# Nanobody substitutions against a thiol-disulfide isomerase/thioredoxin

The target is a thiol-disulfide isomerase/thioredoxin from Bacillales, possibly one domain of it.

Target sequence: MQEITSTELNQSLQEKESVALFVYTPMCGTCKLAARMLDIMHETLPTVPLYQININTAPALAEQWQVTSVPALLIFHRNELLERHYAIQSVGFLYDVLKPLA

Starting nanobody binder, numbered sequentially along the chain: QVQLVESGGGVVQPGRSLRLSCAASGSDFRVVRMGWYRQAPGKQRELVASITFQDDLTNYADSVKGRFTISRDNSKNTMYLQMNSLKPEDTAVYYCYAIARILRGGRWTSIEDYWGQGTQVTVSS

Here is the predicted structure of the unmutated complex.
């Protein structure tokens, strides 16, 4: 899935009806597991705007969207945050969360 | 289908309080975000307050911060707006707004937006 910057995120939020954002750090074992499941979801749901961002490159993002832990999956609709998911449990869970964005 | 029903509007004197409610009803949905918008005569509709149903992430217009409080009750699919220290400039029609995930055939298939019909709030001597 595509790595983005904060500027690219803001642009995508203006252009797309719904966006899913995976927030991670590079030295995070649980983030690596979540990233593998999200790569499967990206292949399964290619029309869903699904991106990733290293929180270390966008420190203001944690304050803006009150991200308290990584890994996190943020769900946006019409430029508004709807959900923050910290328990990325399974491919089935991710499908149910992401399919409605397609 | 999801229907939004507002209640609690009325006529009050400046400095008094009102509490608005908005209940989402229907089948096969889960509310993810609700909010209140208002429209005064001759003005554009503006956001007053919103809240996420997962975790109480709130947003308030600057003109109402410290006076209005939004809250939710997920078991009733209802949000509330406590409006304290009301001023004449708060006079408007207040509209409920909701975003919900929709269940079809046992699967979550879409995210949909809904509006209520509005409730009048009048602050006057």
């Amino acid at each position: 899935m595509q790595e983005i910057t904060s500027t690219e995120l803001n642009q995508s939020l203006q252009e797309k009806e719904s966006v899913a954002l995976f927030v991670y750090t590079p030295m995070c074992g649980t983030c690596k597991l979540a990233a593998r499941m999200l790569d499967i979801m990206h292949e399964t749901l290619p029309t869903v705007p699904l991106y990733q961002i290293n929180i270390n490159t966008a420190p203001a993002l944690a304050e803006q969207w009150q991200v308290t832990s990584v890994p996190a999956l943020l769900i946006f609709h019409r430029n508004e945050l709807l959900e923050r998911h910290y328990a990325i449990q399974s491919v089935g869970f991710l499908y149910d969360v992401l399919k409605p964005l397609a | 289908q999801v229907q939004l029903v507002e209640s609690g509007g009325g006529v009050v004197q400046p400095g008094r309080s009102l509490r608005l409610s908005c209940a989402a009803s229907g089948s096969d949905f889960r509310v993810v975000r609700m909010g209140w918008y208002r429209q005064a005569p001759g003005k554009q509709r503006e956001l007053v307050a919103s809240i996420t149903f997962q975790d109480d992430l709130t947003n308030y217009a600057d003109s109402v911060k410290g006076r209005f409080t939004i809250s939710r009750d997920n078991s009733k699919n209802t949000m509330y707006l406590q409006m304290n220290s009301l001023k004449p400039e708060d006079t408007a029609v207040y509209y409920c707004y909701a975003i919900a995930r929709i269940l079809r055939g046992g699967r979550w298939t879409s995210i949909e937006d809904y509006w209520g019909q509005g409730t009048q709030v009048t602050v006057s001597s």

The structures and binding outcomes here are all computed predictions, with no affinity measurements behind them.

1. How does T52V affect the binder's recognition of the target? Predicted recognition suffers. The binder's Thr52, in CDR2, only grazes Leu81 and Leu82 on a target strand, and valine does the same, so trading a hydroxyl for a methyl adds no packing. Nearby, the binder's Val32 replaces its Gln54 in packing against the target's Glu83. The hydroxyl may help shape CDR2, though the contacts do not establish this. The starting design remains the incumbent, the best so far.

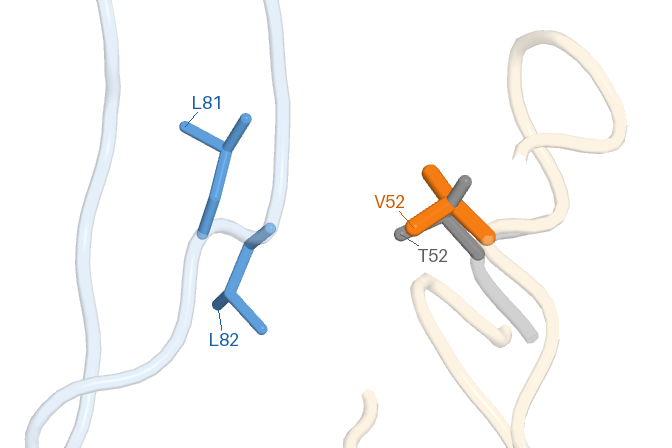
T52V beside the target's Leu81 and Leu82, with the old side chain gray, the new one orange and target residues blue. Here and below, any dashes link polar atoms that lie close in one sampled model; the text follows the consensus of the predictions, so the two can differ.

2. Does L57I help or hurt? It is predicted to hurt. Leu57, in the binder's CDR2, brushes the target's Gln66, Leu81 and Arg84, whereas isoleucine rests firmly against Arg84. The binder's Val32 also reaches the target's Glu83, but its Arg101 stops packing against the target's Val97. In this setting, the local gain may be outweighed by that loss in CDR3. Leu57 stays.

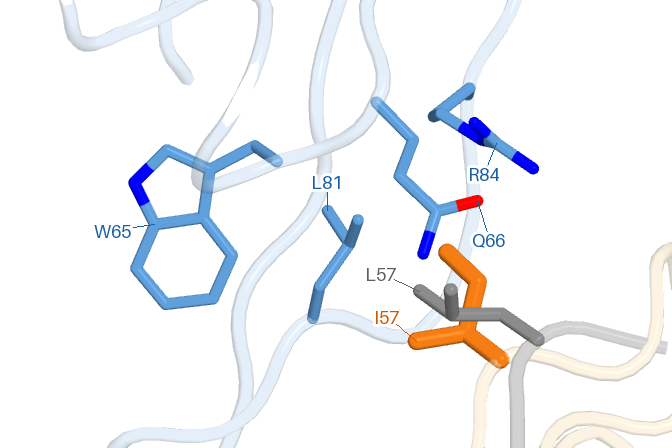
L57I with the target's Trp65, Gln66, Leu81 and Arg84.

3. What is the impact of I111L on binding strength? Predicted strength decreases. The binder's Ile111, in CDR3, nestles among the target's His77, Leu82, Pro100 and Leu101, where strands meet a helix. Leucine keeps only Pro100. The binder's Asp113 also loses its hydrogen bond to the target's His77, and two new packing contacts elsewhere come with two losses. Since the isomers are equally large, this largely hydrophobic patch appears to favor isoleucine's shape. Ile111 stays.

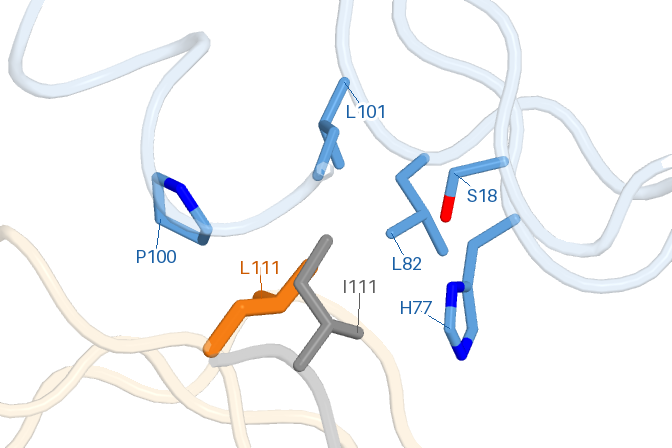
I111L among the target's His77, Leu82, Pro100 and Leu101.

4. How well does the T109L+D113E mutant recognise the target? Less well than the incumbent, in the prediction. Both substitutions lie in CDR3. Thr109 skims the target's Lys99 and Pro100, and leucine skims only Pro100. Glu113 preserves Asp113's packing and salt bridge with the target's Arg78 but loses the hydrogen bond to its His77, perhaps because the longer chain misplaces the carboxylate. Other contacts shift too: the binder's Tyr97 gains a hydrogen bond to the target's Glu80, while its Ile99 leaves the target's His77. Neither substitution can be blamed alone, and both are dropped.

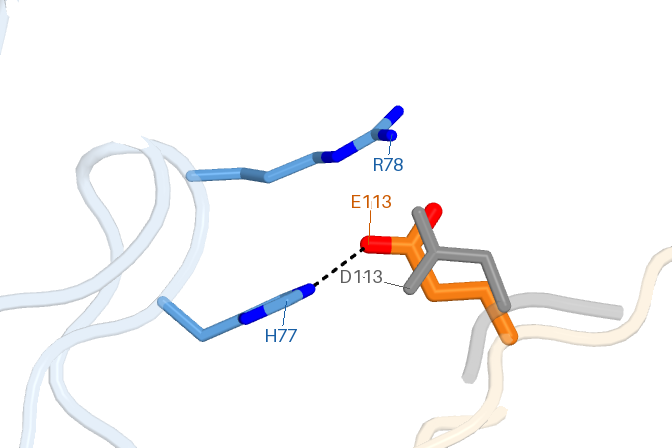
D113E beside the target's His77 and Arg78.

5. Does V32L strengthen or weaken binding? It is expected to weaken it. Val32, in the binder's CDR1, lies against the target's Leu82, and leucine extends that contact to Glu83. Three other contacts disappear, however: the binder's Gln54, Ile111 and Asp113 lose their respective links to the target's Glu83, Leu101 and His77. Extra bulk here plausibly nudges the other loops out of place. Val32 stays.

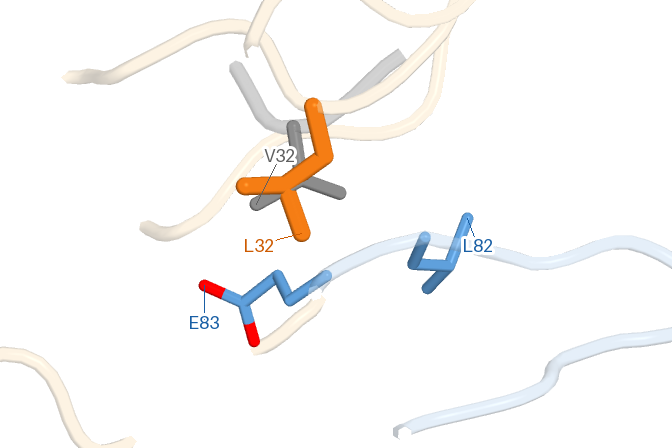
V32L against the target's Leu82 and Glu83.

6. What does W108N do to binding strength? Predicted strength increases. The binder's Trp108, in CDR3, leans on the target's Asp96, while asparagine sits against Pro100, one turn along the same helix. A large aromatic ring may be a poor partner for that acidic surface, and a small polar residue may let the loop settle better. No new hydrogen bond accounts for the gain. This mutant becomes the incumbent.

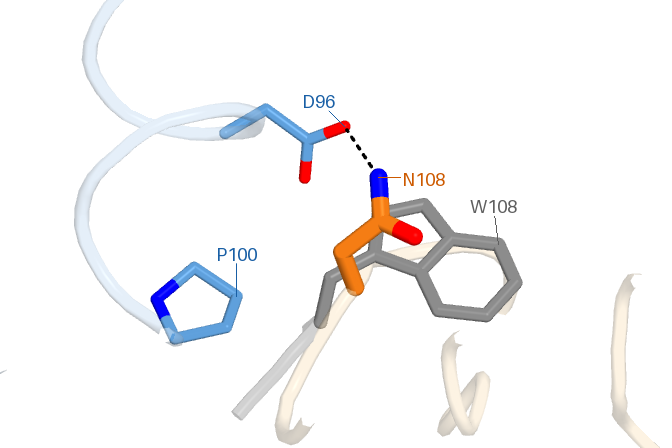
W108N near the target's Asp96 and Pro100.

7. How does recognition respond to D55G+R101S? Predicted recognition suffers severely, and the mutant has no reliable binding pose. In the incumbent, CDR2's Asp55 forms a salt bridge with the target's Arg84. CDR3's Arg101 packs and pairs with the target's Glu83 and hydrogen-bonds to the backbone of its Val97. Glycine and serine lack both the charge and the reach, so two anchors probably vanish together, although their shares cannot be separated. Both substitutions are discarded.

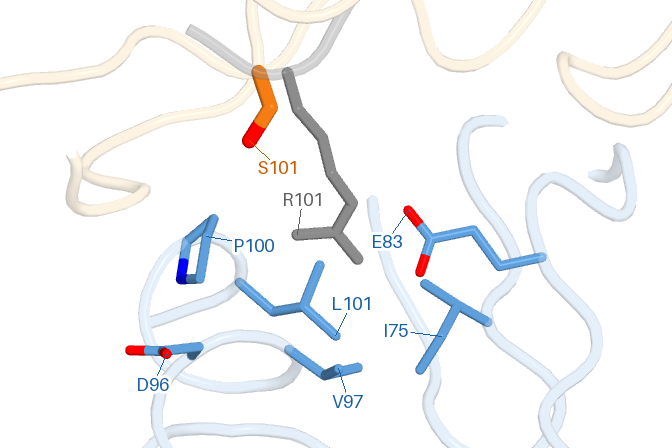
R101S with target residues including Glu83, Asp96 and Val97.

8. Does L57Q help or hurt? The prediction is that it hurts. In the current incumbent, the binder's Leu57 packs against the target's Gln66, Leu81 and Arg84. Glutamine makes only glancing contact with Gln66 and Arg84, and the binder's Val32 picks up the target's Glu83. Although these neighbours have polar tips, the position seems to need a nonpolar side chain to lie along their carbon chains. Leu57 is retained.

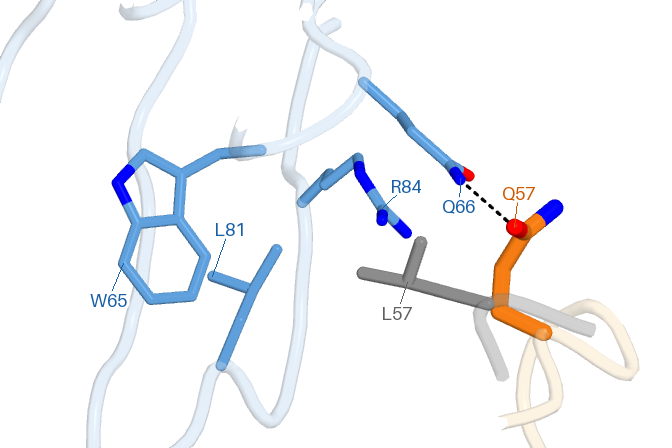
L57Q with the target's Trp65, Gln66, Leu81 and Arg84.

9. What is the effect of D55Q on binding strength? Predicted strength falls sharply, leaving no dependable pose. Glutamine can still form hydrogen bonds, but it is longer and neutral, so it cannot reproduce the salt bridge from the binder's Asp55 to the target's Arg84. This time Arg101 is intact in the binder, showing that a change at position 55 alone can upset the modelled complex. The charge pair is the likely reason, and Asp55 stays.

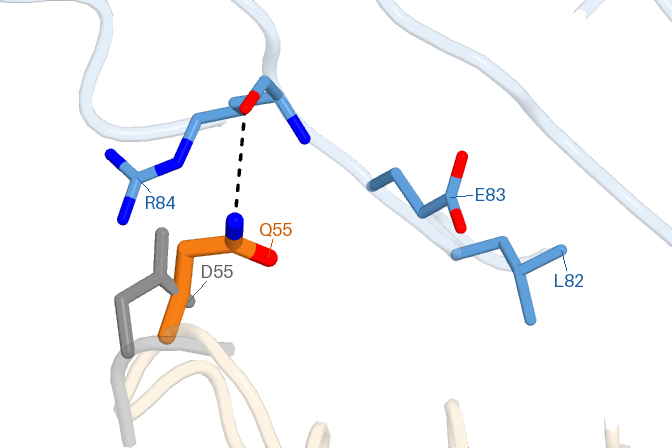
D55Q beside the target's Leu82, Glu83 and Arg84.

10. How does R33P change recognition? Predicted recognition deteriorates greatly, and no convincing pose emerges. The binder's Arg33, in CDR1, packs on the target's Glu80 and Leu82, forms a salt bridge with Glu80 and hydrogen-bonds to the backbone of Leu81. Proline offers little reach and no hydrogen-bond donor, and its ring constrains the binder's backbone. Lost contacts, distortion or both could be responsible. Arg33 is kept.

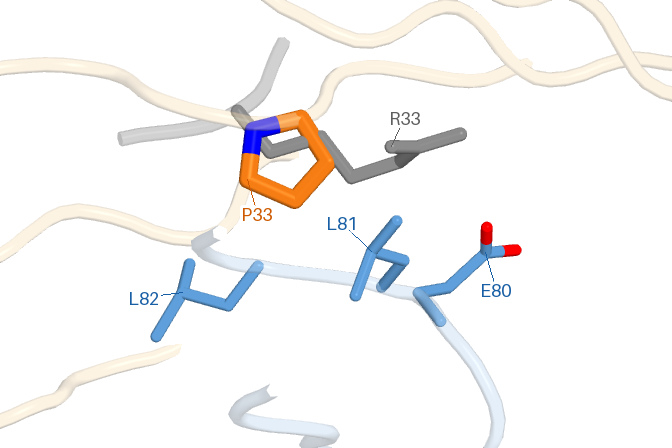
R33P facing the target's Glu80, Leu81 and Leu82.

11. Is I111A a help or a hindrance? It is predicted to be a major hindrance, with no trustworthy pose. Alanine's single methyl can hardly cover the target's His77, Leu82, Pro100 and Leu101 as the binder's Ile111 does, and it probably leaves a gap. Together with the leucine mutant, this suggests that the patch needs both sufficient bulk and a matching shape. The incumbent keeps Ile111.

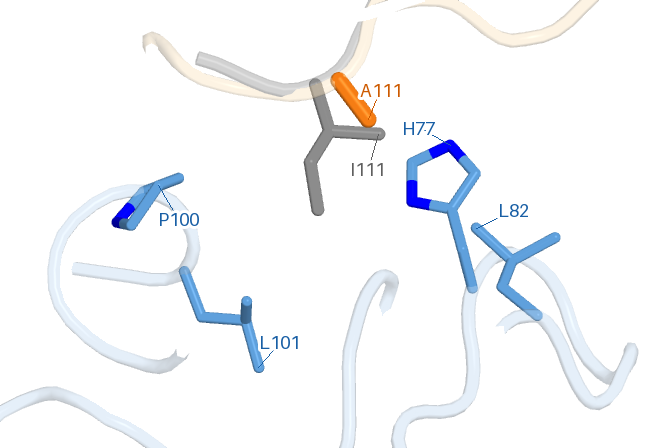
I111A among the target's His77, Leu82, Pro100 and Leu101.

12. What impact does R33Y have on binding strength? Computed strength increases. Tyrosine gives up arginine's salt bridge to the target's Glu80 and its hydrogen bond to the Leu81 backbone, but it hydrogen-bonds to Glu80 and still packs on Glu80 and Leu82. The binder's Thr52 now packs on Leu82 as well. Positive charge thus appears dispensable here: a rigid ring with a polar tip may better suit an acid lying next to a leucine, whereas proline supplies neither the reach nor the donor. The new incumbent carries R33Y+W108N.

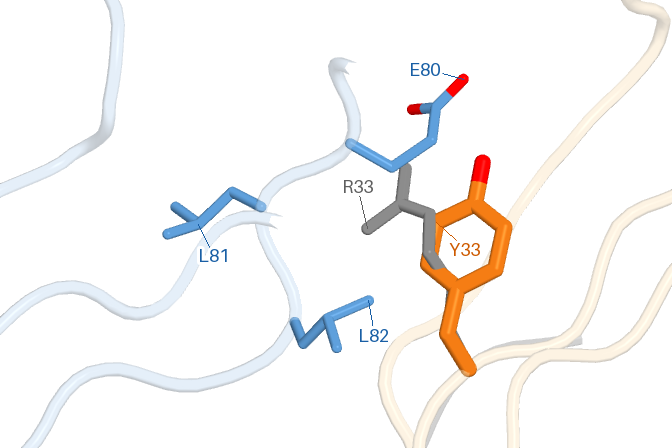
R33Y facing the target's Glu80, Leu81 and Leu82.

13. What happens to recognition with Q54N? Modelled recognition suffers. Gln54, in the binder's CDR2, lies against the target's Glu83 and hydrogen-bonds to the backbone of its Arg84. Asparagine has the same amide on a chain one carbon shorter, and it loses both interactions, merely skirting Leu82, Glu83 and Arg84. A strand backbone has little freedom to move toward a partner, so length probably matters. Gln54 stays.

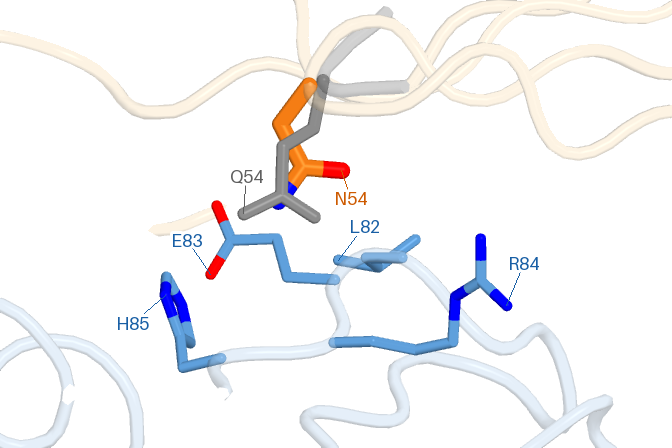
Q54N along the target's Leu82, Glu83, Arg84 and His85.

14. Does L57P help or hurt? It is expected to hurt badly. The binder's Leu57 now packs on the target's Gln66 and Arg84, and proline scarcely reaches either. The salt bridge between the binder's Asp55 and the target's Arg84 also breaks. Proline may bend CDR2 enough to displace that anchor, which would explain why it costs more than glutamine did. The incumbent is unchanged.

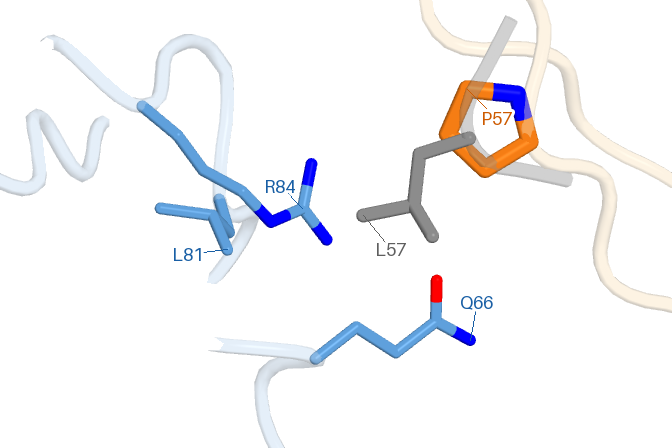
L57P near the target's Gln66, Leu81 and Arg84.

15. How does I111K+D113G bear on binding strength? Predicted strength drops steeply, and the pose becomes unreliable. In the incumbent, Ile111 contacts the target's His77, Leu82 and Leu101, while Asp113 packs and forms a salt bridge with its Arg78. Lysine would bring a charge into a mostly nonpolar patch, and glycine removes the acid that pairs with Arg78. Either could be damaging, but this mutant cannot tell them apart. Neither is adopted.

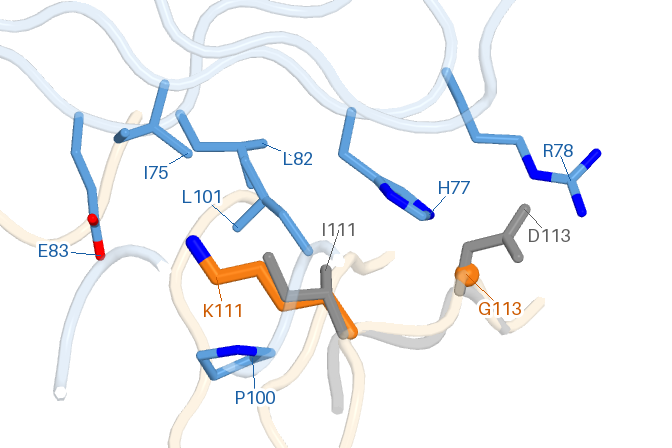
I111K+D113G laid onto the incumbent's pose, with target residues including His77, Arg78, Leu82 and Leu101.

16. What is the effect of V32A+L57I on recognition? Predicted recognition improves. The binder's Ala32 still touches the target's Leu82, as valine did, and its Ile57 packs on the target's Gln66 and Arg84, as leucine did, so the contacts do not explain the gain. Less bulk at position 32 may ease the fit, consistent with the setback from V32L. However, V32A is never tested alone, and L57I was unfavorable alone only in the starting design, so neither can claim the credit. The pair is carried forward.

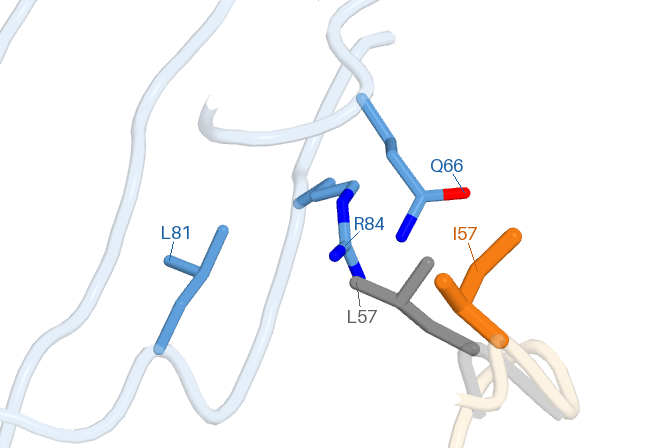
L57I with the target's Gln66, Leu81 and Arg84.

The best design overall carries V32A+R33Y+L57I+W108N. It has a confidently modelled interface and is predicted to bind far better than the starting nanobody.

Its sequence is: QVQLVESGGGVVQPGRSLRLSCAASGSDFRVAYMGWYRQAPGKQRELVASITFQDDITNYADSVKGRFTISRDNSKNTMYLQMNSLKPEDTAVYYCYAIARILRGGRNTSIEDYWGQGTQVTVSS

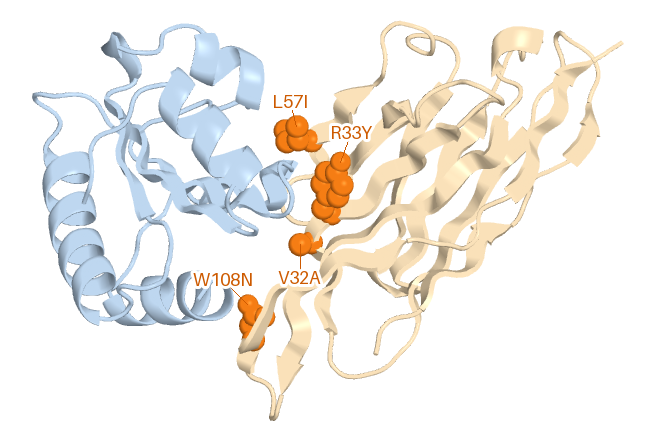
The whole final complex, with the target pale blue, the binder pale orange and side chains that differ from the start shown as orange spheres.

The predictions favor a binder that covers the target's Leu82 with nonpolar surface and meets the surrounding charges with well-placed polar groups. The binder's Ala32, Tyr33, Thr52, Ile99 and Ile111 all converge on that leucine. Isoleucine is the preferred residue among those tried at 111, where it also reaches the target's His77 and Leu101. Tyrosine suits position 33, sharing the target's Glu80 with a hydrogen bond from the binder's framework Tyr37.

Around this centre, the predictions favor keeping three salt bridges: binder Asp55 to target Arg84, binder Arg101 to target Glu83, and binder Asp113 to target Arg78. The evidence is clearest for Asp55, since the other two change only in double mutants. They also favor glutamine's reach at binder position 54, threonine at 52, a branched aliphatic side chain at 57, asparagine over tryptophan at 108 and, more tentatively, a small residue at 32. They disfavor proline at 33 or 57, glutamine at 55 or 57, added bulk at 32, and shrinking or reshaping the side chain at 111.